# Mutations in a minibinder against a Sphingomonas M16 peptidase protein

The target was the peptidase M16 C-terminal domain-containing protein from Sphingomonas.

Target sequence: MRTHTGPENQAAAVIAWPTAGGIDQIAESRRLDLLARVFSDRLFERLRQAAGASYSPNVSSQWPVGMTTGGRMIAIGQVAPDKVGFFFEIARKIAAELVSQPIPADELDRIRKPMGQYIMRVSTASQFWLQQLGGATYDPRRFDATQRIASDLIATTPADLQATAAKWLRPDKDWTMAVVPAAPAAAPKK

Starting binder sequence: VDEEDEALAAEVFEMLADNDGVYKVEWNSSDGDDDDDFSGVYDLEEDEEEFLEAVAAFLSKFSRR

Structure prediction before any mutation:
């Protein structure tokens, strides 16, 4: 039965893929950051065109440096309750497309330029370095890795992102969460 | 459960917080591992802390894979 309750009630939908962590493979985290931005733009455009606006869809990548596991690529969006399944379908389709086809170079350039400009600007700030070097734990590899962020972004190609997508956005490894309004108790008809 | 898990749980809560009511949380793994599946029901006004903990636990449990 098709039902559209309108904008009064919303649901939250989350789909995620596990990635990894740690300093040894931290260059991969930079490719995942770029990939997340491409994914986020595609998800927003598809949801806007096909089902009306999803309110604030976003895809991000998290890569814990202090652990070798625990990272994830995670897509989250606010959708009508009857669009939760559609959210997951579109996200899985975008993930499959990122695996099967390299990103056009102009799309990658549009994503990379603002990220690179931001990294170049903040790399001179002490607050950024405090955040990247973290707490009381000293690891000289963190300093070296942080210095390479901009060059890692610049060096990334469409083929690199396709390979990263194939490695991590595997169709049998996603995990979903839906937070939907519970059905109201049965009420008399009006 | 780490700071990022809690921040994402708060983001989910904020998407829904203007609506009074009871919400069902469901999560599923695509590889069919039953230990990862969960459902729970929360009143976002009365059970805010339980809701936030449940969503953050989802994210933390997923990370162990």
């Amino acid at each position: 039965m098709r039902t559209h309750t309108g904008p009064e009630n919303q649901a939250a939908a989350v789909i995620a893929w596990p990635t990894a962590g740690g300093i040894d493979q931290i260059a991969e985290s930079r490719r995942l950051d770029l990939l997340a931005r491409v994914f986020s733009d595609r998800l927003f455009e598809r949801l806007r065109q096909a089902a009306g606006a999803s309110y604030s869809p976003n895809v991000s990548s998290q890569w814990p440096v202090g652990m070798t596991t625990g990272g994830r690529m995670i897509a989250i969006g606010q959708v009508a309750p009857d669009k939760v399944g559609f959210f997951f379908e579109i996200a899985r389709k975008i993930a499959a497309e990122l695996v099967s086809q390299p990103i056009p170079a102009d799309e990658l350039d549009r994503i990379r330029k603002p990220m690179g400009q931001y990294i170049m600007r903040v790399s001179t700030a002490s607050q950024f370095w405090l955040q990247q070097l973290g707490g009381a734990t000293y690891d000289p590899r963190r300093f070296d890795a942080t210095q390479r962020i901009a060059s890692d972004l610049i060096a990334t190609t469409p083929a690199d992102l396709q390979a990263t997508a194939a490695k991590w956005l595997r169709p049998d490894k996603d995990w979903t969460m839906a937070v939907v309004p519970a059905a109201p108790a049965a009420a008399p008809k009006k | 459960v780490d700071e990022e898990d809690e921040a994402l749980a708060a983001e989910v809560f904020e998407m829904l917080a203007d609506n009074d009511g009871v919400y069902k949380v469901e999560w599923n793994s695509s590889d069919g591992d039953d230990d990862d599946d969960f459902s729970g029901v929360y009143d976002l006004e009365e059970d805010e802390e339980e809701f936030l903990e449940a969503v953050a636990a989802f994210l933390s449990k997923f990370s162990r894979r």

All structures and binding outcomes here were predicted by computation, and none was measured experimentally.

1. Under the binder mutation Leu59→Asp, predicted affinity for the target held steady. In the binder's second helix, Leu59 had made a backbone hydrogen bond to target Arg72, and the aspartate formed a salt bridge there instead. Binder Asp5 lost its own bridge to that arginine, so one charge pair may simply have replaced another. The starting design remained the template.

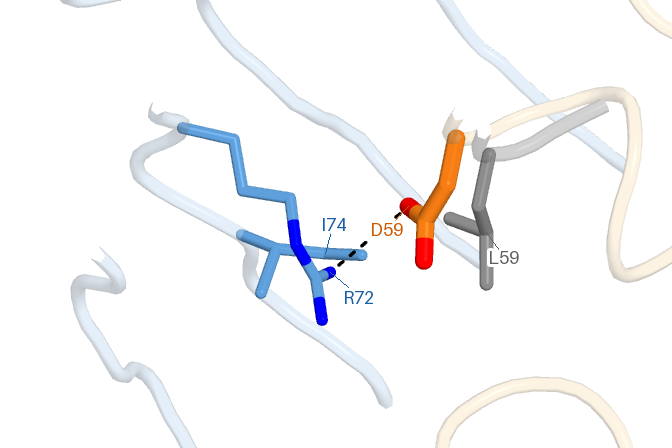
Leu59→Asp near target Arg72 and Ile74, with the old side chain gray, the new one orange and target residues blue. The close-ups each come from a single predicted structure, whose polar contacts are dashed; the text goes by what most predictions agree on, which may be fewer bonds.

2. The predicted effect of Tyr23→Val on affinity was beneficial. This position lies in the binder's first strand, which paired with a target strand. Valine kept the packing against target Val179 and Val180 but gave up Pro181. The contacts alone did not explain the gain, though a β-branched residue may suit the paired strand better. This candidate became the template.

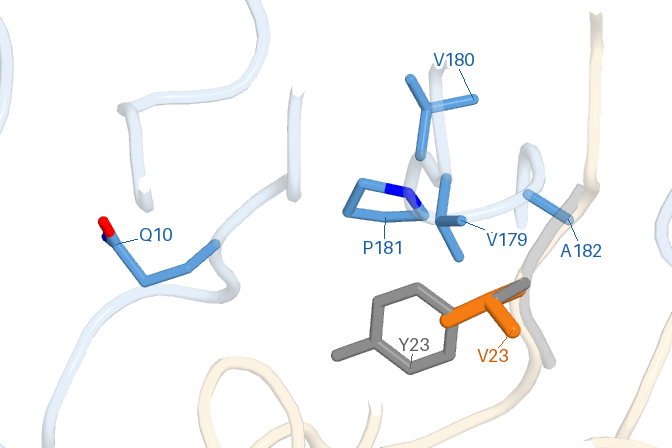
Tyr23→Val beside target Val179, Val180 and Pro181.

3. Modelled binding with Asp20→Gly + Lys24→Thr + Phe62→Tyr worsened. Glycine lost the backbone hydrogen bond from the binder's loop to target Asn9, while Thr24 still paired with target Val180 and Tyr62 still rested on target Trp175. A more flexible loop is a plausible cause, but the mutations were not separated.

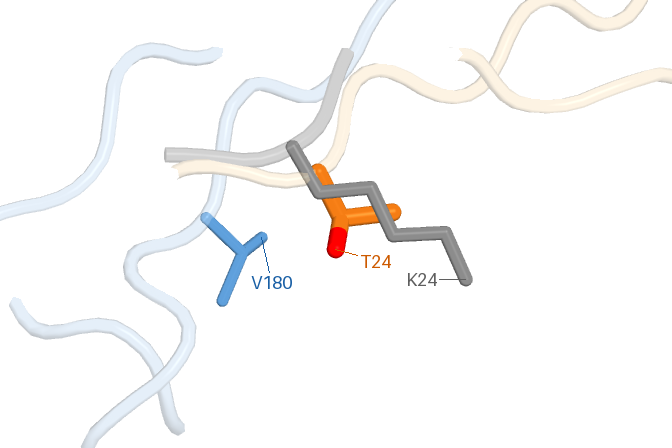
Lys24→Thr opposite target Val180.

4. Asp20→Ile + Val25→Thr + Tyr42→Asp probably impaired binding severely, and the prediction could not place the binder reliably. In the template, Asp20 had bonded to target Asn9, and Val25 had packed against target Met177 and Val179. Threonine would bring a hydroxyl into that nonpolar contact. Binder Tyr42, in the second strand, had no lasting target contact, so any harm there might have come through the fold.

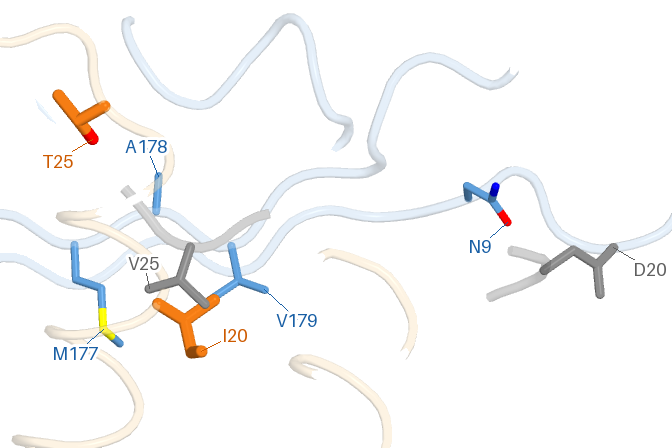
Asp20→Ile + Val25→Thr laid onto the template's pose, with target Asn9, Met177 and Val179.

5. The thing to know about Glu4→Gln + Glu26→Leu + Asp43→Arg is that it left the predicted interaction about the same. Gln4, in the binder's first helix, still lay against target Gln62, and position 43 stayed off the interface. Leu26 kept the main-chain hydrogen bond to target Ala178, suggesting that the pairing did not require glutamate. The template was retained.

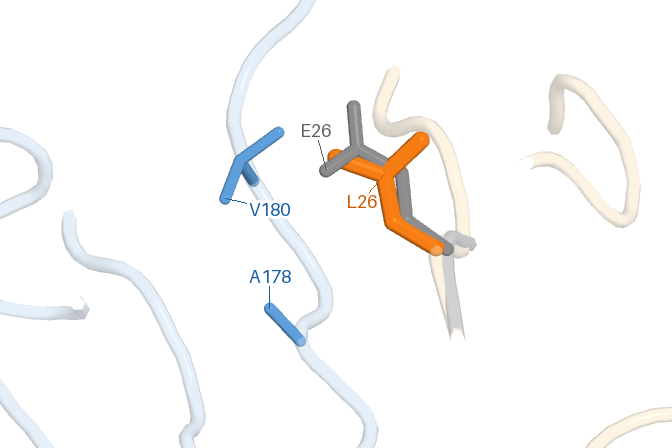
Glu26→Leu beside target Ala178 and Val180.

6. Under Glu26→Pro + Asp31→Ser + Phe62→Ser, computed affinity fell sharply, and no dependable complex emerged. Proline lacks an amide hydrogen and distorts strands, so it could well have disrupted the pairing with target Ala178. Ser62 also removed the ring that had met target Trp175, whereas binder Asp31 had only grazed target Asp172.

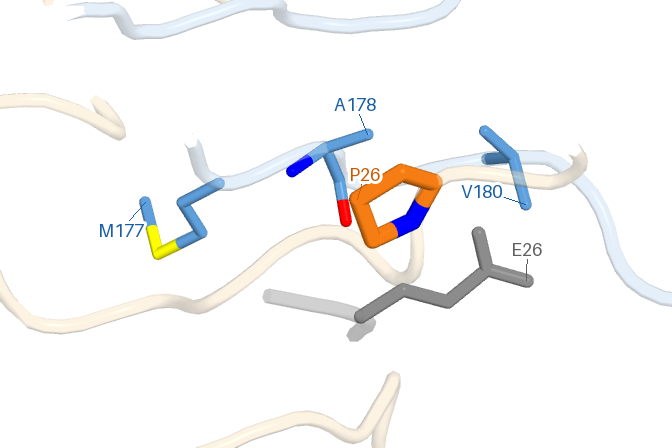
Glu26→Pro laid onto the template's pose, with target Met177, Ala178 and Val180.

7. For Val12→Leu + Val22→Phe + Asp47→Asn, the computed effect on affinity was negligible. In the binder's first helix, position 12 moved its contact from target Met177 to Val14. Phe22 kept the backbone bond to target Ala182 but packed against target Pro184, and position 47 made no steady contact. The larger side chains apparently just exchanged partners, and they were not kept.

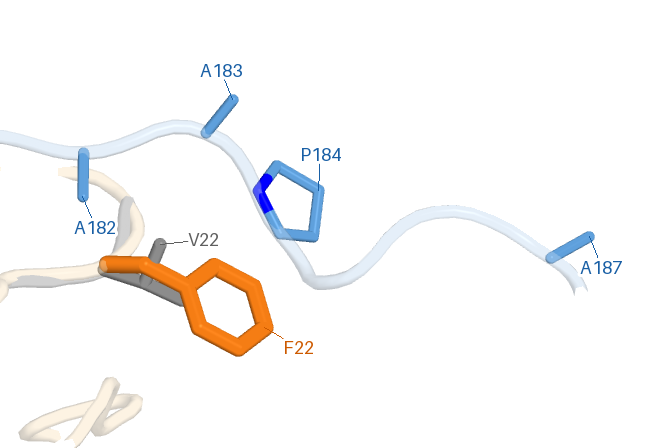
Val22→Phe near target Ala182, Ala183 and Pro184.

8. Predicted binding with Glu26→Phe + Asp47→Trp + Leu59→Gln worsened greatly. Phe26 stayed paired with target Ala178 and added packing on target Val180. Gln59 hydrogen-bonded to target Arg72 and lay against it, while Trp47 found no regular partner on the target. These contacts did not account for the loss.

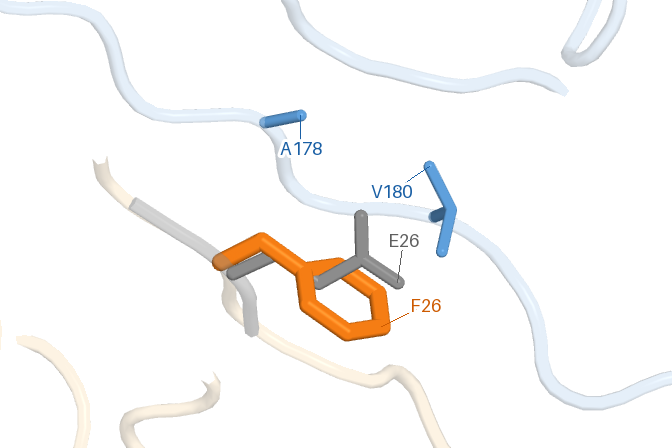
Glu26→Phe beside target Ala178 and Val180.

9. Val12→Tyr probably impaired binding badly, according to the prediction. Valine had touched only target Met177, whereas tyrosine also reached target Ala12, Val14, Ile76 and Val179. Meanwhile binder Val25 lost its contact with target Val179. Since leucine had been tolerated, the likely trouble was a bulky ring with a polar tip crowding this nonpolar patch.

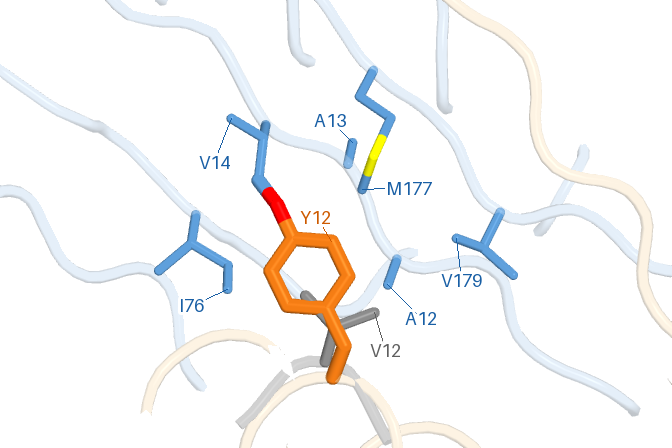
Val12→Tyr among target Ala12, Val14, Ile76, Met177 and Val179.

10. The point about Ser30→Pro is that it left the modelled binding strength essentially alone. Just past the binder's first strand, serine had hydrogen-bonded to the target backbone from Pro171 to Asp174. Proline gave up those bonds and packed against target Lys173, Asp174 and Trp175, which may have compensated. The template kept serine.

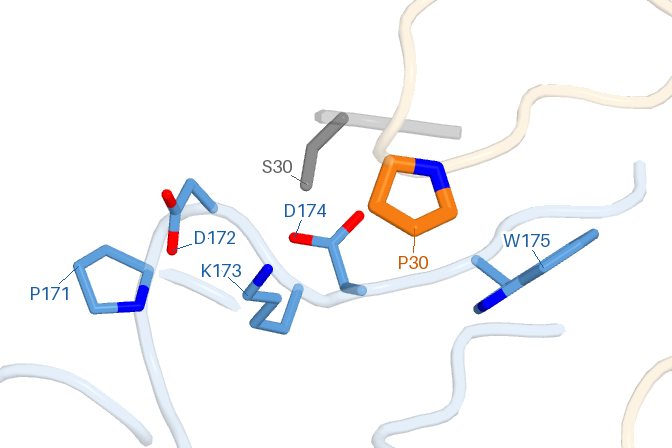
Ser30→Pro beside target Pro171 through Trp175.

11. Under Glu26→Lys + Ser30→Asn + Tyr42→Ile, expected affinity went down. Lys26 reversed a charge but still paired with target Ala178. Asn30 kept the main-chain bond to target Asp174 while losing serine's other hydrogen bonds to that loop, and Ile42 stayed off the interface. The charge, the lost bonds or an altered fold could each have contributed.

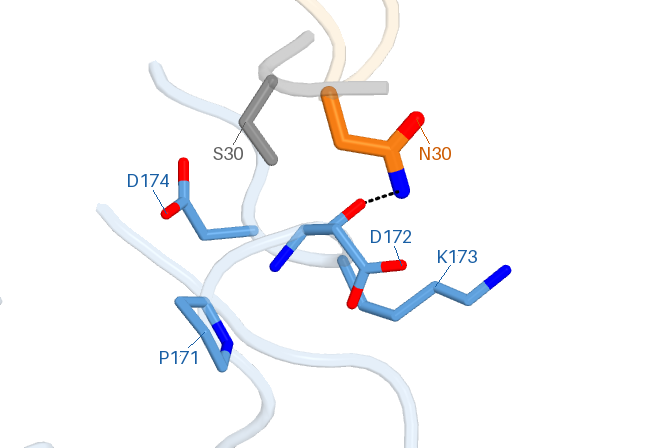
Ser30→Asn beside target Pro171 through Asp174.

12. The expected effect of Lys24→Leu + Asp31→Thr + Val41→Tyr on affinity was close to none. Leu24 added side-chain packing to its backbone bond with target Val180, Tyr41 reached target Ala182 from the binder's second strand, and Thr31 still only brushed target Asp172. Binder Glu11 lost contact with target Ile76. The added packing brought no net benefit, so the template stood.

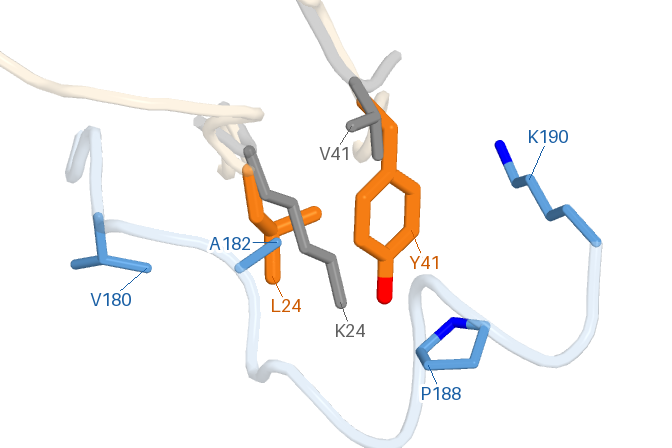
Lys24→Leu + Val41→Tyr near target Val180, Ala182 and Pro188.

13. Predicted binding with Glu11→Arg held. From the binder's first helix, arginine lay against target Ile76 as glutamate had. That contact probably used the aliphatic part of either side chain, which would explain the indifference to charge. The mutation was not adopted.

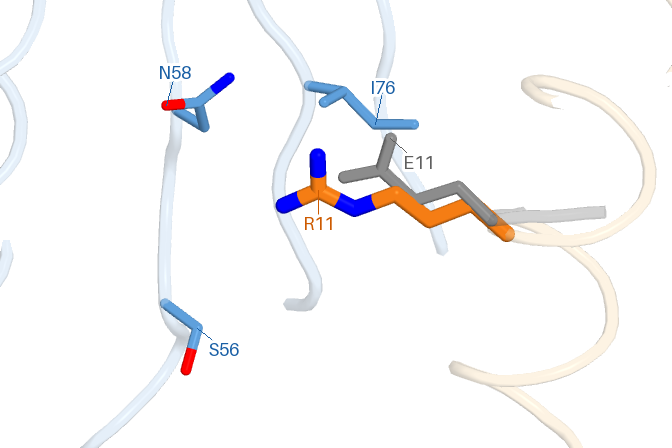
Glu11→Arg near target Ser56, Asn58 and Ile76.

14. Glu11→Asp + Lys24→Arg + Phe62→Met probably improved binding, as modelled. Near the end of the binder's second helix, Phe62 had contacted only target Trp175, while methionine also reached target Ala16, Pro18 and Arg72. Nearby, binder Phe58 gained target Val14 and Thr176. Asp11 let go of target Ile76, and Arg24 kept the backbone bond to target Val180. A better fit by the flexible methionine is an attractive explanation, although no candidate isolated it. All three mutations entered the template.

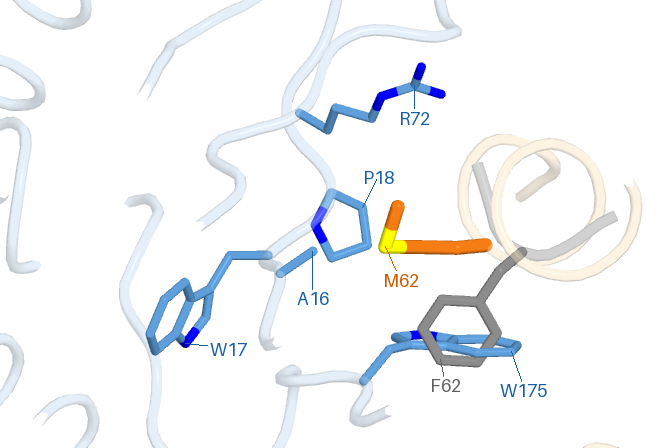
Phe62→Met among target Ala16, Pro18, Arg72 and Trp175.

15. The thing to know about Glu26→Arg is that it drastically weakened the predicted interaction, leaving no trustworthy placement of the binder. Glutamate's only steady contact had been the main-chain bond to target Ala178, which did not explain such sensitivity. Leucine had been tolerated and lysine had appeared in a poorer candidate, so a long, positively charged side chain may be unwelcome here.

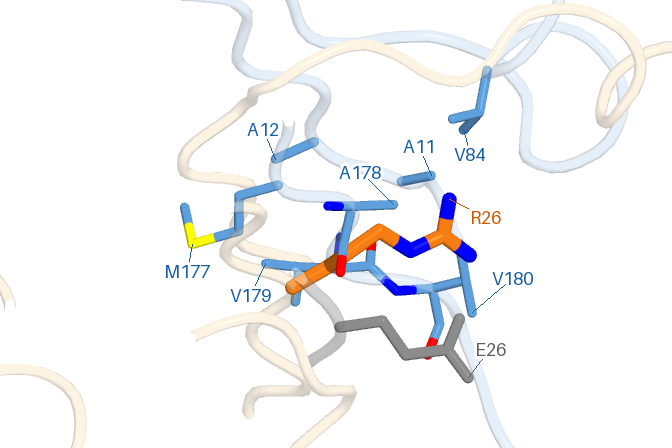
Glu26→Arg laid onto the template's pose, with target Val84 and Met177 through Val180.

16. Under Leu8→Lys, computed affinity stayed level. In the binder's first helix, leucine had only skimmed target Gln62, Arg72, Ile74 and Ile76. Lysine settled against target Ile76, presumably through its methylene groups, and so loose a site apparently had room for a charge. The template was unchanged.

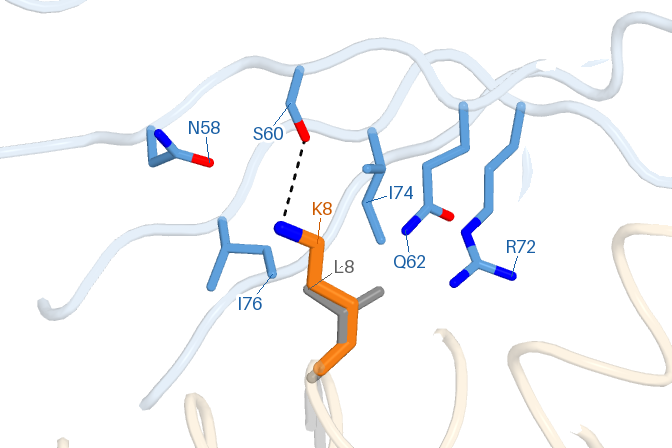
Leu8→Lys near target Gln62, Arg72, Ile74 and Ile76.

17. The predicted effect of Asp5→Ser + Asn19→Gln + Trp27→Leu on affinity was detrimental. Ser5 replaced the salt bridge to target Arg72 with a hydrogen bond, although binder Asp2 picked up a bridge. Gln19 kept the loop's contacts with target Asn9 and Gln10, and Leu27 still met target Met177. Binder Phe58, Leu59 and Lys61 each lost some packing, perhaps because the second helix shifted, but no single mutation could be blamed.

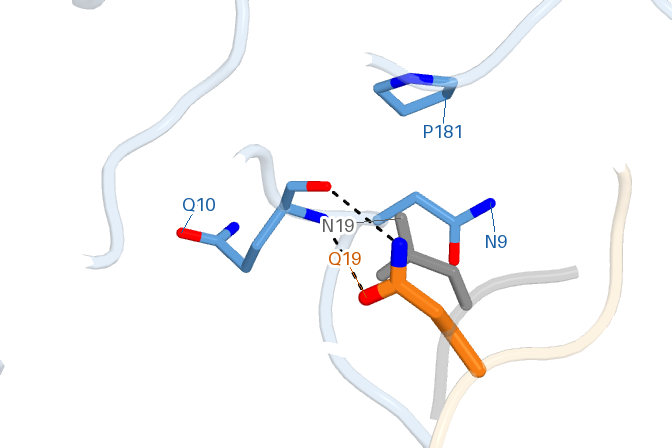
Asn19→Gln near target Asn9, Gln10 and Pro181.

The best design overall was candidate 14, carrying Glu11→Asp + Tyr23→Val + Lys24→Arg + Phe62→Met. It was predicted to bind better than the starting design, with a confidently modelled interface.

Final binder sequence: VDEEDEALAADVFEMLADNDGVVRVEWNSSDGDDDDDFSGVYDLEEDEEEFLEAVAAFLSKMSRR

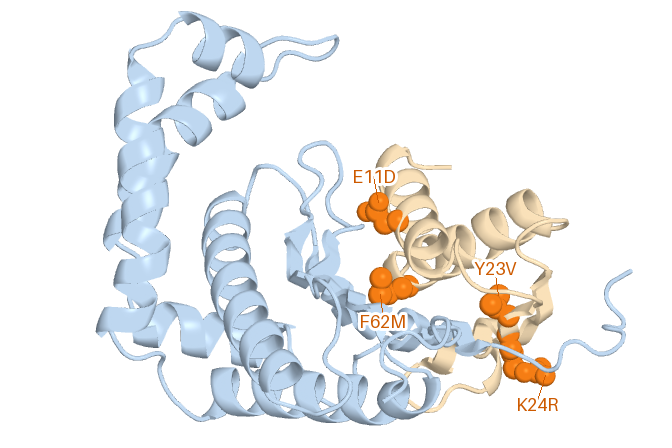
The final complex, with the target pale blue, the binder pale orange and side chains that differ from the start as orange spheres.

The predictions favored a binder that pairs a strand with the target, using the backbone of positions 22, 24, 26 and 28 against target Ala182, Val180, Ala178 and Thr176. Within that strand they preferred valine to tyrosine at 23, the only gain traced to a single mutation. Nonpolar side chains flanked the pairing: binder Leu16, Val25, Trp27, Phe51 and Val55 covered target Met177 and Val179, and binder Met15 covered target Ile76. Binder Phe58 and Met62 sat against target Trp175, where a flexible hydrophobic residue at 62 seemed to fit well. At the edges, the best design kept polar contacts from binder Asp5 to target Arg72, from binder Asn19 and Asp20 to target Gln10 and Asn9, and from binder Ser30 to the target's Pro171–Asp174 loop.

On the binder, the predictions most clearly disfavored tyrosine at 12 and arginine at 26. Proline, phenylalanine or lysine at 26, threonine at 25 and replacement of Asp20 were also suspect, though seen only alongside other mutations. Positions 8, 11 and 59 tolerated new charges, and extra contacts did not by themselves bring better predicted binding.